How can a binder grip a helical surface where acidic and basic side chains surround a few hydrophobic ones? It must match the charges while covering the nonpolar patches between them. Here a nanobody faces that problem on a peptide ABC transporter substrate-binding protein from Gammaproteobacteria. All structures and binding outcomes are computed predictions, not measurements.

Target: MISESDWKKFKKIREKALDKFCSLALEDIQEALNKKDADAHSRYLYVYKIVENNDKRLSLIFDDYRRSKARIQLALMVSSDLVDEQDLNVLSDDLQEFIAKNG

Starting nanobody: QVQLVESGGGLVQAGDSLTLSCAASGRTVRDYAVGWFRQHPGKEREFVASIVGEGGFTYYADSVKGRFTISRDDVKNMVYLQMNSLKPEDTAVYYCAASERLPLKLSAKYVDYWGQGTQVTVSS

A model of the two together, with the target as the first chain:
């Protein structure tokens, strides 16, 4: 379903989106570690939960990297605010329309 | 998959106190970072307070720190915002919000679930 031109651009968009996703999770972990007014066990459990919840989200958005899922995965990345507008503007009109309806 | 319903809004006088409630259904509030945003007329939603994690870690916007207190009742699956020393500038629609990402400070663009909002009006 995805054109070869869009697929090549999607691969780069996905790489950036994954880095942004992980960077946001790492920021959350850092803030949890900095919360020094809580005991160590509570801080440890909070960090664990951040990783656990974000790993589930990561799987939903990024796992099973293939052409047949690229349009749906891109829509999920857009709805999760992981994609720059500039990178969307260079995609085909058909894919941009799909993202506008589903993203 | 959580539904959020706010209540407790209303009209009060400056200096009064008010408690907002957020009832969650579908999932336990312990699984989310839960918090409150408010929207002043003609403005974007702004962060007010959040609570997250097993220990109930809290974070407050500077404009409400010392006056507002967020709390959570895991048994009733409720989140509360106690608002003391209310000022006319606290007048806004208050929204309950939840994120599976579990940030300490919620960002509106990363909120997964919103409630419908409850109006708070503080007259001078």
């Amino acid at each position: 379903m995805i054109s070869e031109s869009d697929w090549k651009k999607f691969k780069k968009i996905r790489e950036k989106a994954l880095d942004k996703f992980c960077s946001l999770a790492l920021e959350d972990i850092q803030e949890a570690l900095n919360k020094k007014d809580a005991d160590a066990h509570s801080r440890y459990l909070y960090v664990y939960k951040i990783v656990e919840n974000n790993d589930k989200r990561l799987s939903l958005i990024f796992d099973d990297y293939r052409r047949s899922k690229a349009r749906i995965q891109l829509a999920l990345m857009v709805s999760s605010d992981l994609v720059d507008e500039q990178d969307l503007n260079v995609l085909s009109d058909d894919l941009q329309e799909f993202i506008a309806k589903n993203g | 998959q959580v539904q959020l319903v706010e209540s407790g809004g209303g009209l009060v006088q400056a200096g009064d106190s008010l408690t907002l409630s957020c009832a969650a259904s579908g999932r336990t509030v312990r699984d989310y970072a839960v918090g409150w945003f408010r929207q002043h007329p003609g403005k974007e939603r702004e962060f007010v307070a959040s609570i997250v994690g097993e220990g109930g870690f809290t974070y407050y916007a500077d404009s409400v720190k010392g006056r507002f207190t967020i709390s959570r009742d895991d048994v009733k699956n409720m989140v509360y915002l106690q608002m003391n020393s209310l000022k006319p500038e606290d007048t806004a629609v208050y929204y309950c919000a939840a994120s599976e990402r579990l940030p300490l400070k919620l960002s509106a663009k990363y909120v997964d679930y919103w409630g419908q909002g409850t109006q708070v009006t503080v007259s001078s």

Numbering runs sequentially along each chain, not by an antibody scheme. The nanobody meets the target through three loops: D31 lies in CDR1, V52 through T58 in CDR2, and E100 through D112 in CDR3. Each variant is made from, and compared with, the current lead, initially this starting design.

## Variant 1

Does K105→G/Y110→H weaken or strengthen predicted binding? It weakens it greatly, and the starting design stays. Y110 rests against the target's L24, while K105 has no stable partner. Histidine may cover leucine less well, or glycine may loosen CDR3, but the variant has no reliable modelled position to settle this.

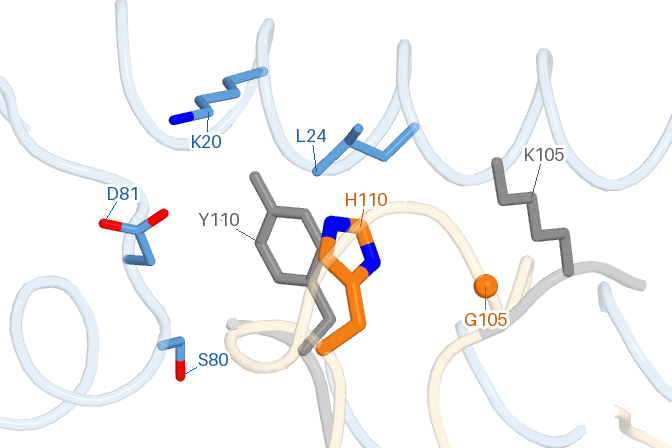
Y110→H/K105→G overlaid on the earlier pose near target L24 and D81, with old side chains gray, new ones orange and target residues blue. Only one of the repeated predictions is pictured each time, with dashes for its possible hydrogen bonds; the discussion ignores those that don't recur across predictions.

## Variant 2

Is D31→Y/V52→I/Y110→W expected to increase affinity? No; a large decrease is expected. D31 loses the charge that pairs with target K49, while the side chains against target Y46 and L24 both grow. Lost attraction or crowding could be responsible, though the new arrangement is uncertain.

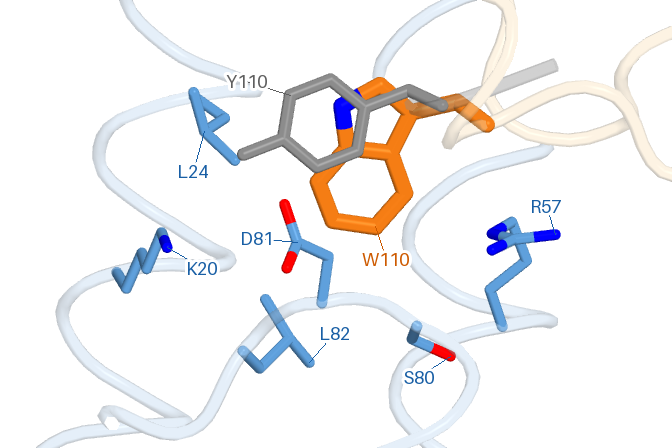
Y110→W near target K20, L24 and D81.

## Variant 3

Does E100→Y/P103→K hurt predicted binding? No, it helps greatly, and this becomes the current lead. Y100 keeps the backbone hydrogen bond to target N53 and adds packing against N53, N54 and R57. Where proline only grazes the target, K103 forms salt bridges with its D28 and E31.

Elsewhere, D112 gains a salt bridge to target R57, while T58 and L104 lose backbone hydrogen bonds. Both a broad ring and a complementary charge plausibly help, but their contributions cannot be separated.

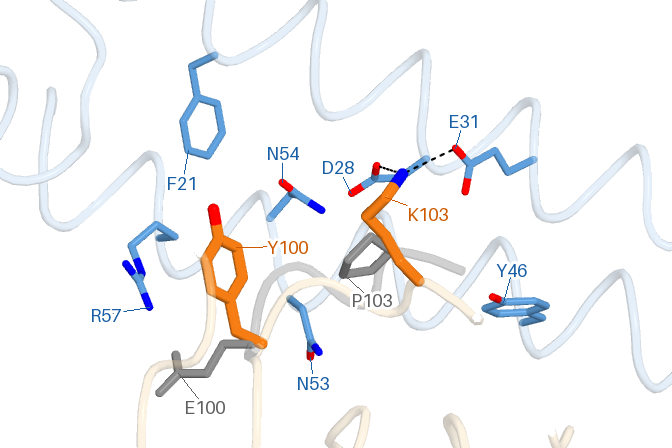
E100→Y/P103→K near target D28, E31, N53 and R57.

## Variant 4

Might the E54→S/L102→F variant bind more poorly? Yes, much poorer binding is expected. Position 54 hardly reaches the target either way. F102 keeps leucine's contacts with target Y46, K49 and I50 and adds packing on Y46, while the binder's F57 leaves target K35. These modest changes do not readily explain the drop.

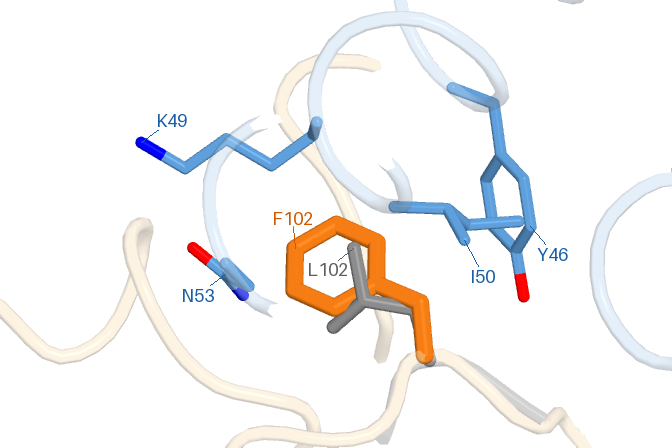
L102→F near target Y46, K49 and I50.

## Variant 5

Imagine the current lead with only R101→H/K103→H changed. How would its affinity compare? It is predicted to be far lower, with no dependable bound structure. Histidine is shorter and mostly neutral, so it probably cannot maintain the salt bridges to target D28 and E31.

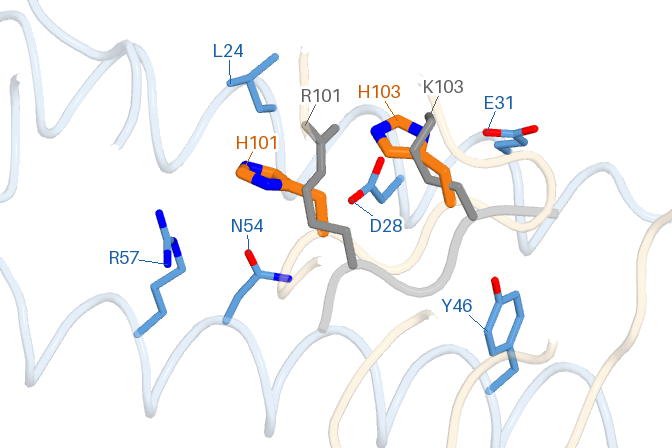
K103→H/R101→H near target D28 and E31.

## Variant 6

Does D31→N/V52→M/Y100→N weaken or strengthen modelled binding? It weakens it sharply, leaving the nanobody's placement unclear. The mutations remove the charge facing target K49, lengthen the side chain on target Y46, and take away the ring against target N54 and R57. Any could contribute.

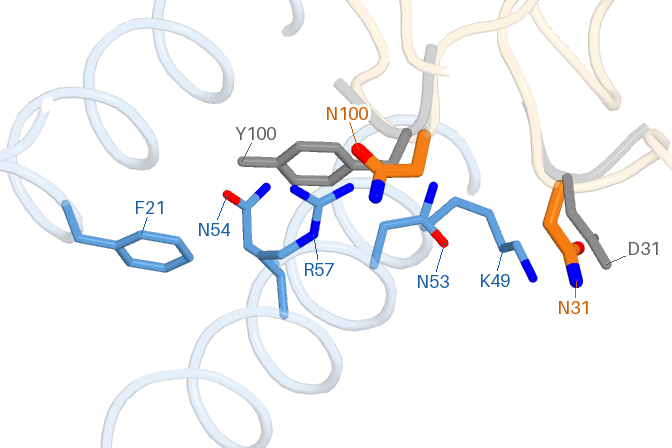
Y100→N/D31→N overlaid on the earlier pose near target K49, N53 and R57.

## Variant 7

Is F57→E/Y100→G expected to raise affinity? No; a steep fall is expected. In the current lead, F57 covers target K35, A38, S42 and Y46. Removing both this ring and Y100 probably strips packing from two separate patches, and no convincing complex emerges.

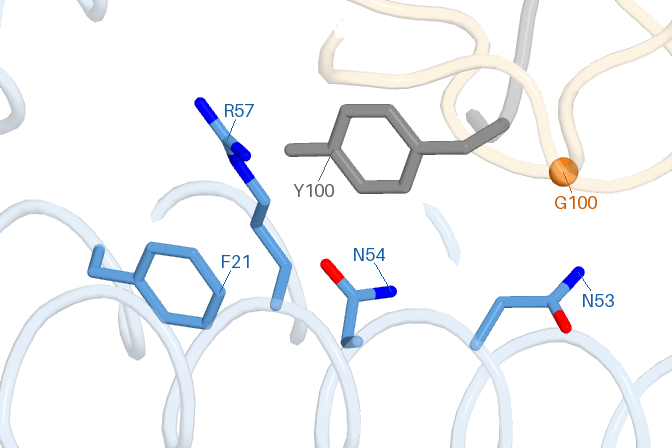
Y100→G near target N53, N54 and R57.

## Variant 8

Does D31→F/V52→F hurt binding? Yes, it is predicted to. F31 trades the salt bridge to target K49 for packing on target N53, K56 and L60, and F52 reaches beyond target Y46 to K49 and I50. The nanobody shifts: F57 leaves target K35 and A38, and Y100 loses its hydrogen bond to target N53. The added bulk seems to buy new contacts at the expense of existing ones.

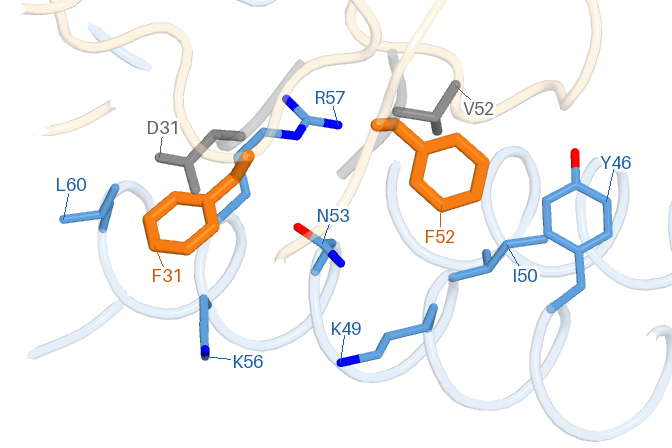
D31→F/V52→F near target Y46, K49 and N53, with the old binder overlaid on the new pose.

## Variant 9

Might F57→T/Y100→A be expected to bind less well? Yes, far less well, and its position is unresolved. Threonine and alanine probably cannot span the surfaces the rings cover. This pair brings neither a charge nor a glycine, so lost packing is the simplest explanation shared with variant 7.

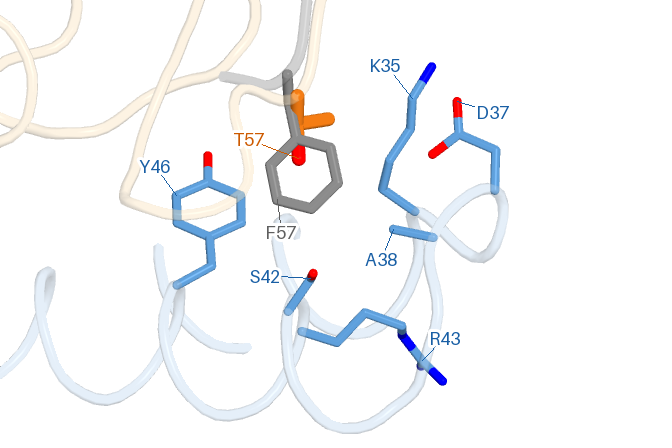
F57→T near target K35, A38, S42 and Y46.

## Variant 10

Suppose the binder carries Y100→R/R101→L/L104→F. How would its affinity compare? The prediction is much lower, without a trustworthy structure. R100 could repel target R57, L101 cannot form a salt bridge with target D28, and F104 adds bulk where leucine meets target K35.

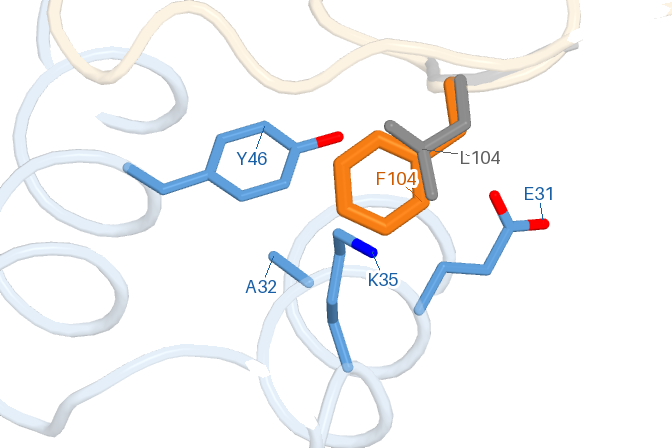
L104→F overlaid on the earlier pose near target E31, K35 and Y46.

## Variant 11

Does Y100→S/R101→W/L102→Q weaken or strengthen computed binding? It weakens it severely. The new contacts are unknown, but CDR3 gives up its ring against target R57, a charge facing target D28, and a nonpolar side chain on target I50.

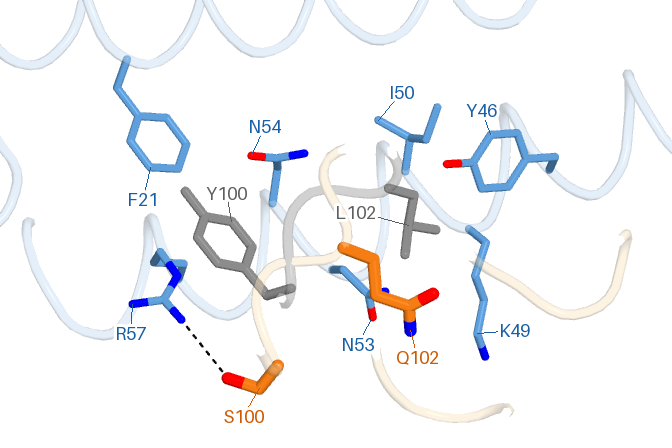
L102→Q/Y100→S near target Y46, I50 and R57.

## Variant 12

Is D31→I/V52→T/L102→M expected to improve affinity? No; a large loss is expected, with no clear binding arrangement. Isoleucine cannot pair with the charge of target K49, threonine brings a hydroxyl toward target Y46, and flexible methionine may fit target I50 less snugly than leucine.

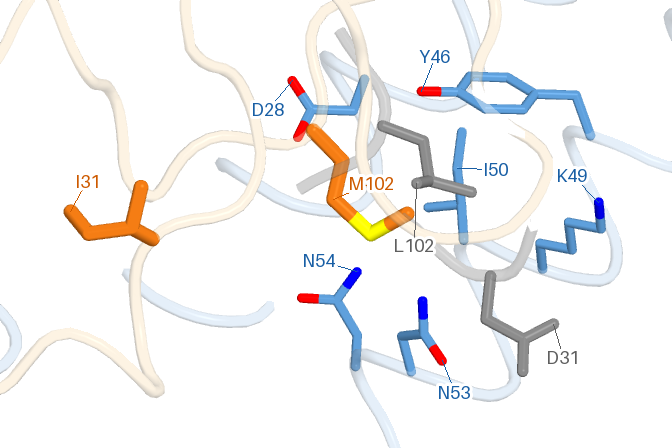
L102→M/D31→I near target Y46, K49 and I50.

## Variant 13

Does D31→N/Y100→W/K103→S hurt predicted binding? No, it helps, and this variant becomes the current lead. N31 replaces the salt bridge to target K49 with a hydrogen bond and keeps the backbone bond to target N53. W100 leaves target N53 and N54, stays on R57, and reaches F21 and S80.

S103 gives up lysine's salt bridges, but R101 gains one to target E27, and L104 gains a backbone hydrogen bond to target E31. The larger ring and these neighboring adjustments may together outweigh the lost charge pairs.

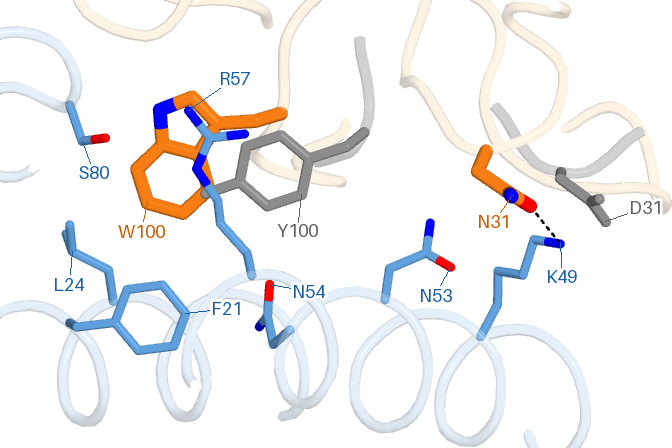
Y100→W/D31→N near target F21, K49, R57 and S80.

## Variant 14

Might the N31→D/E54→F/F57→I variant bind more poorly? Yes, poorer binding is expected. D31 restores the salt bridge to target K49, F54 finds new packing on target L45, Y48 and K49, and I57 retains phenylalanine's partners. However, R101 loses target E27, and Y110 loses target L24 and D81. Those distant losses may outweigh the local gains.

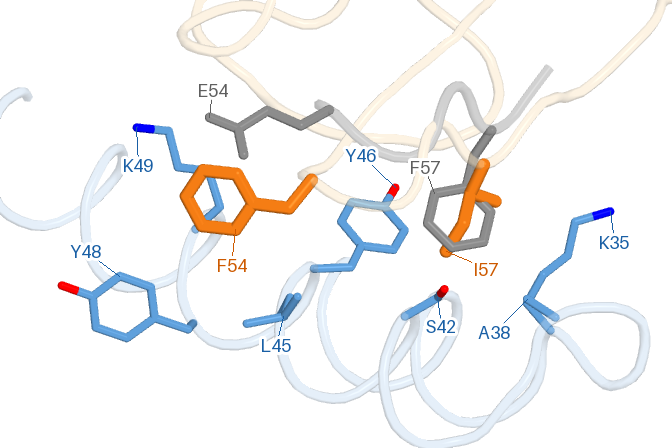
F57→I/E54→F near target K35, L45, Y46 and Y48.

## Variant 15

Picture a version differing only by E54→D/R101→Q/L104→V. How would its affinity compare? It is modelled as far lower, with uncertain geometry. E54 has no lasting contact to lose, but neutral Q101 cannot form salt bridges with target E27 and D28, and valine may fall short of leucine's reach to target E31, K35 and Y46.

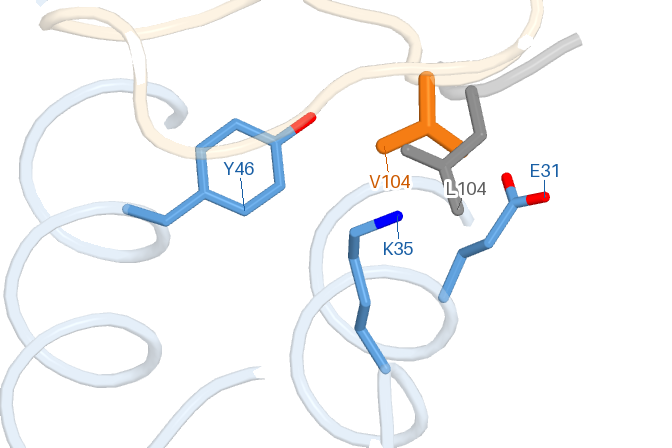
L104→V near target E31, K35 and Y46.

## Variant 16

Does F57→S/R101→Y/D112→P weaken or strengthen predicted binding? It weakens it greatly, and the nanobody cannot be placed reliably. Serine removes the CDR2 ring, while the other mutations remove charges paired with target E27, D28 and R57. Proline may also distort CDR3.

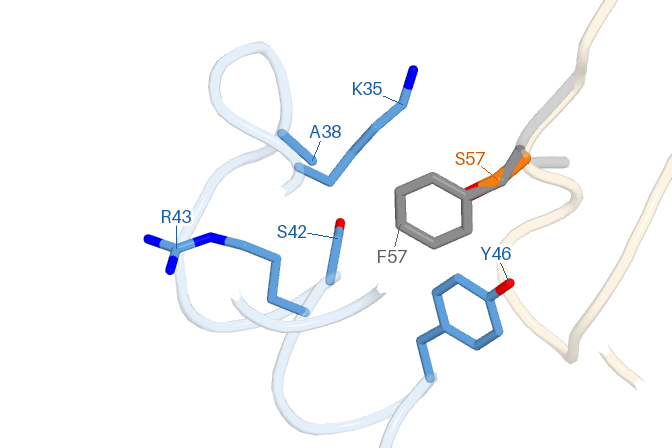
F57→S overlaid on the earlier pose near target K35, S42 and Y46.

## What the predictions favor

The best design is variant 13, carrying D31→N/E100→W/P103→S relative to the start. Its predicted binding is far better than the starting design's, and its interface is modelled with moderate confidence.

Final nanobody: QVQLVESGGGLVQAGDSLTLSCAASGRTVRNYAVGWFRQHPGKEREFVASIVGEGGFTYYADSVKGRFTISRDDVKNMVYLQMNSLKPEDTAVYYCAASWRLSLKLSAKYVDYWGQGTQVTVSS

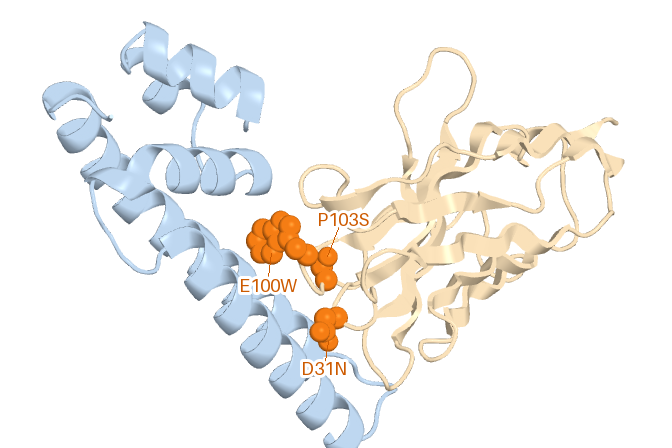
The final complex, with the target pale blue, the binder pale orange and side chains that differ from the start as orange spheres.

The predictions favor a large aromatic at binder position 100, against target R57 and F21, and phenylalanine at 57, spanning target K35 to Y46. Around target Y46, they favor the aliphatic V52, L102 and L104, while Y110 covers target L24. The retained charges are complementary: R101 meets target E27 and D28, K109 meets target D81, and D112 meets target R57. Position 31 suits a small polar partner for target K49, and 103 accommodates lysine or serine in their respective designs.

Because every variant combines mutations, these preferences are inferences. They argue against shrinking the rings at 57 and 100, removing the charge at 101, placing hydrophobic residues at 31, or adding bulk or polarity around target Y46. They also suggest judging each new contact by what it costs elsewhere in the interface.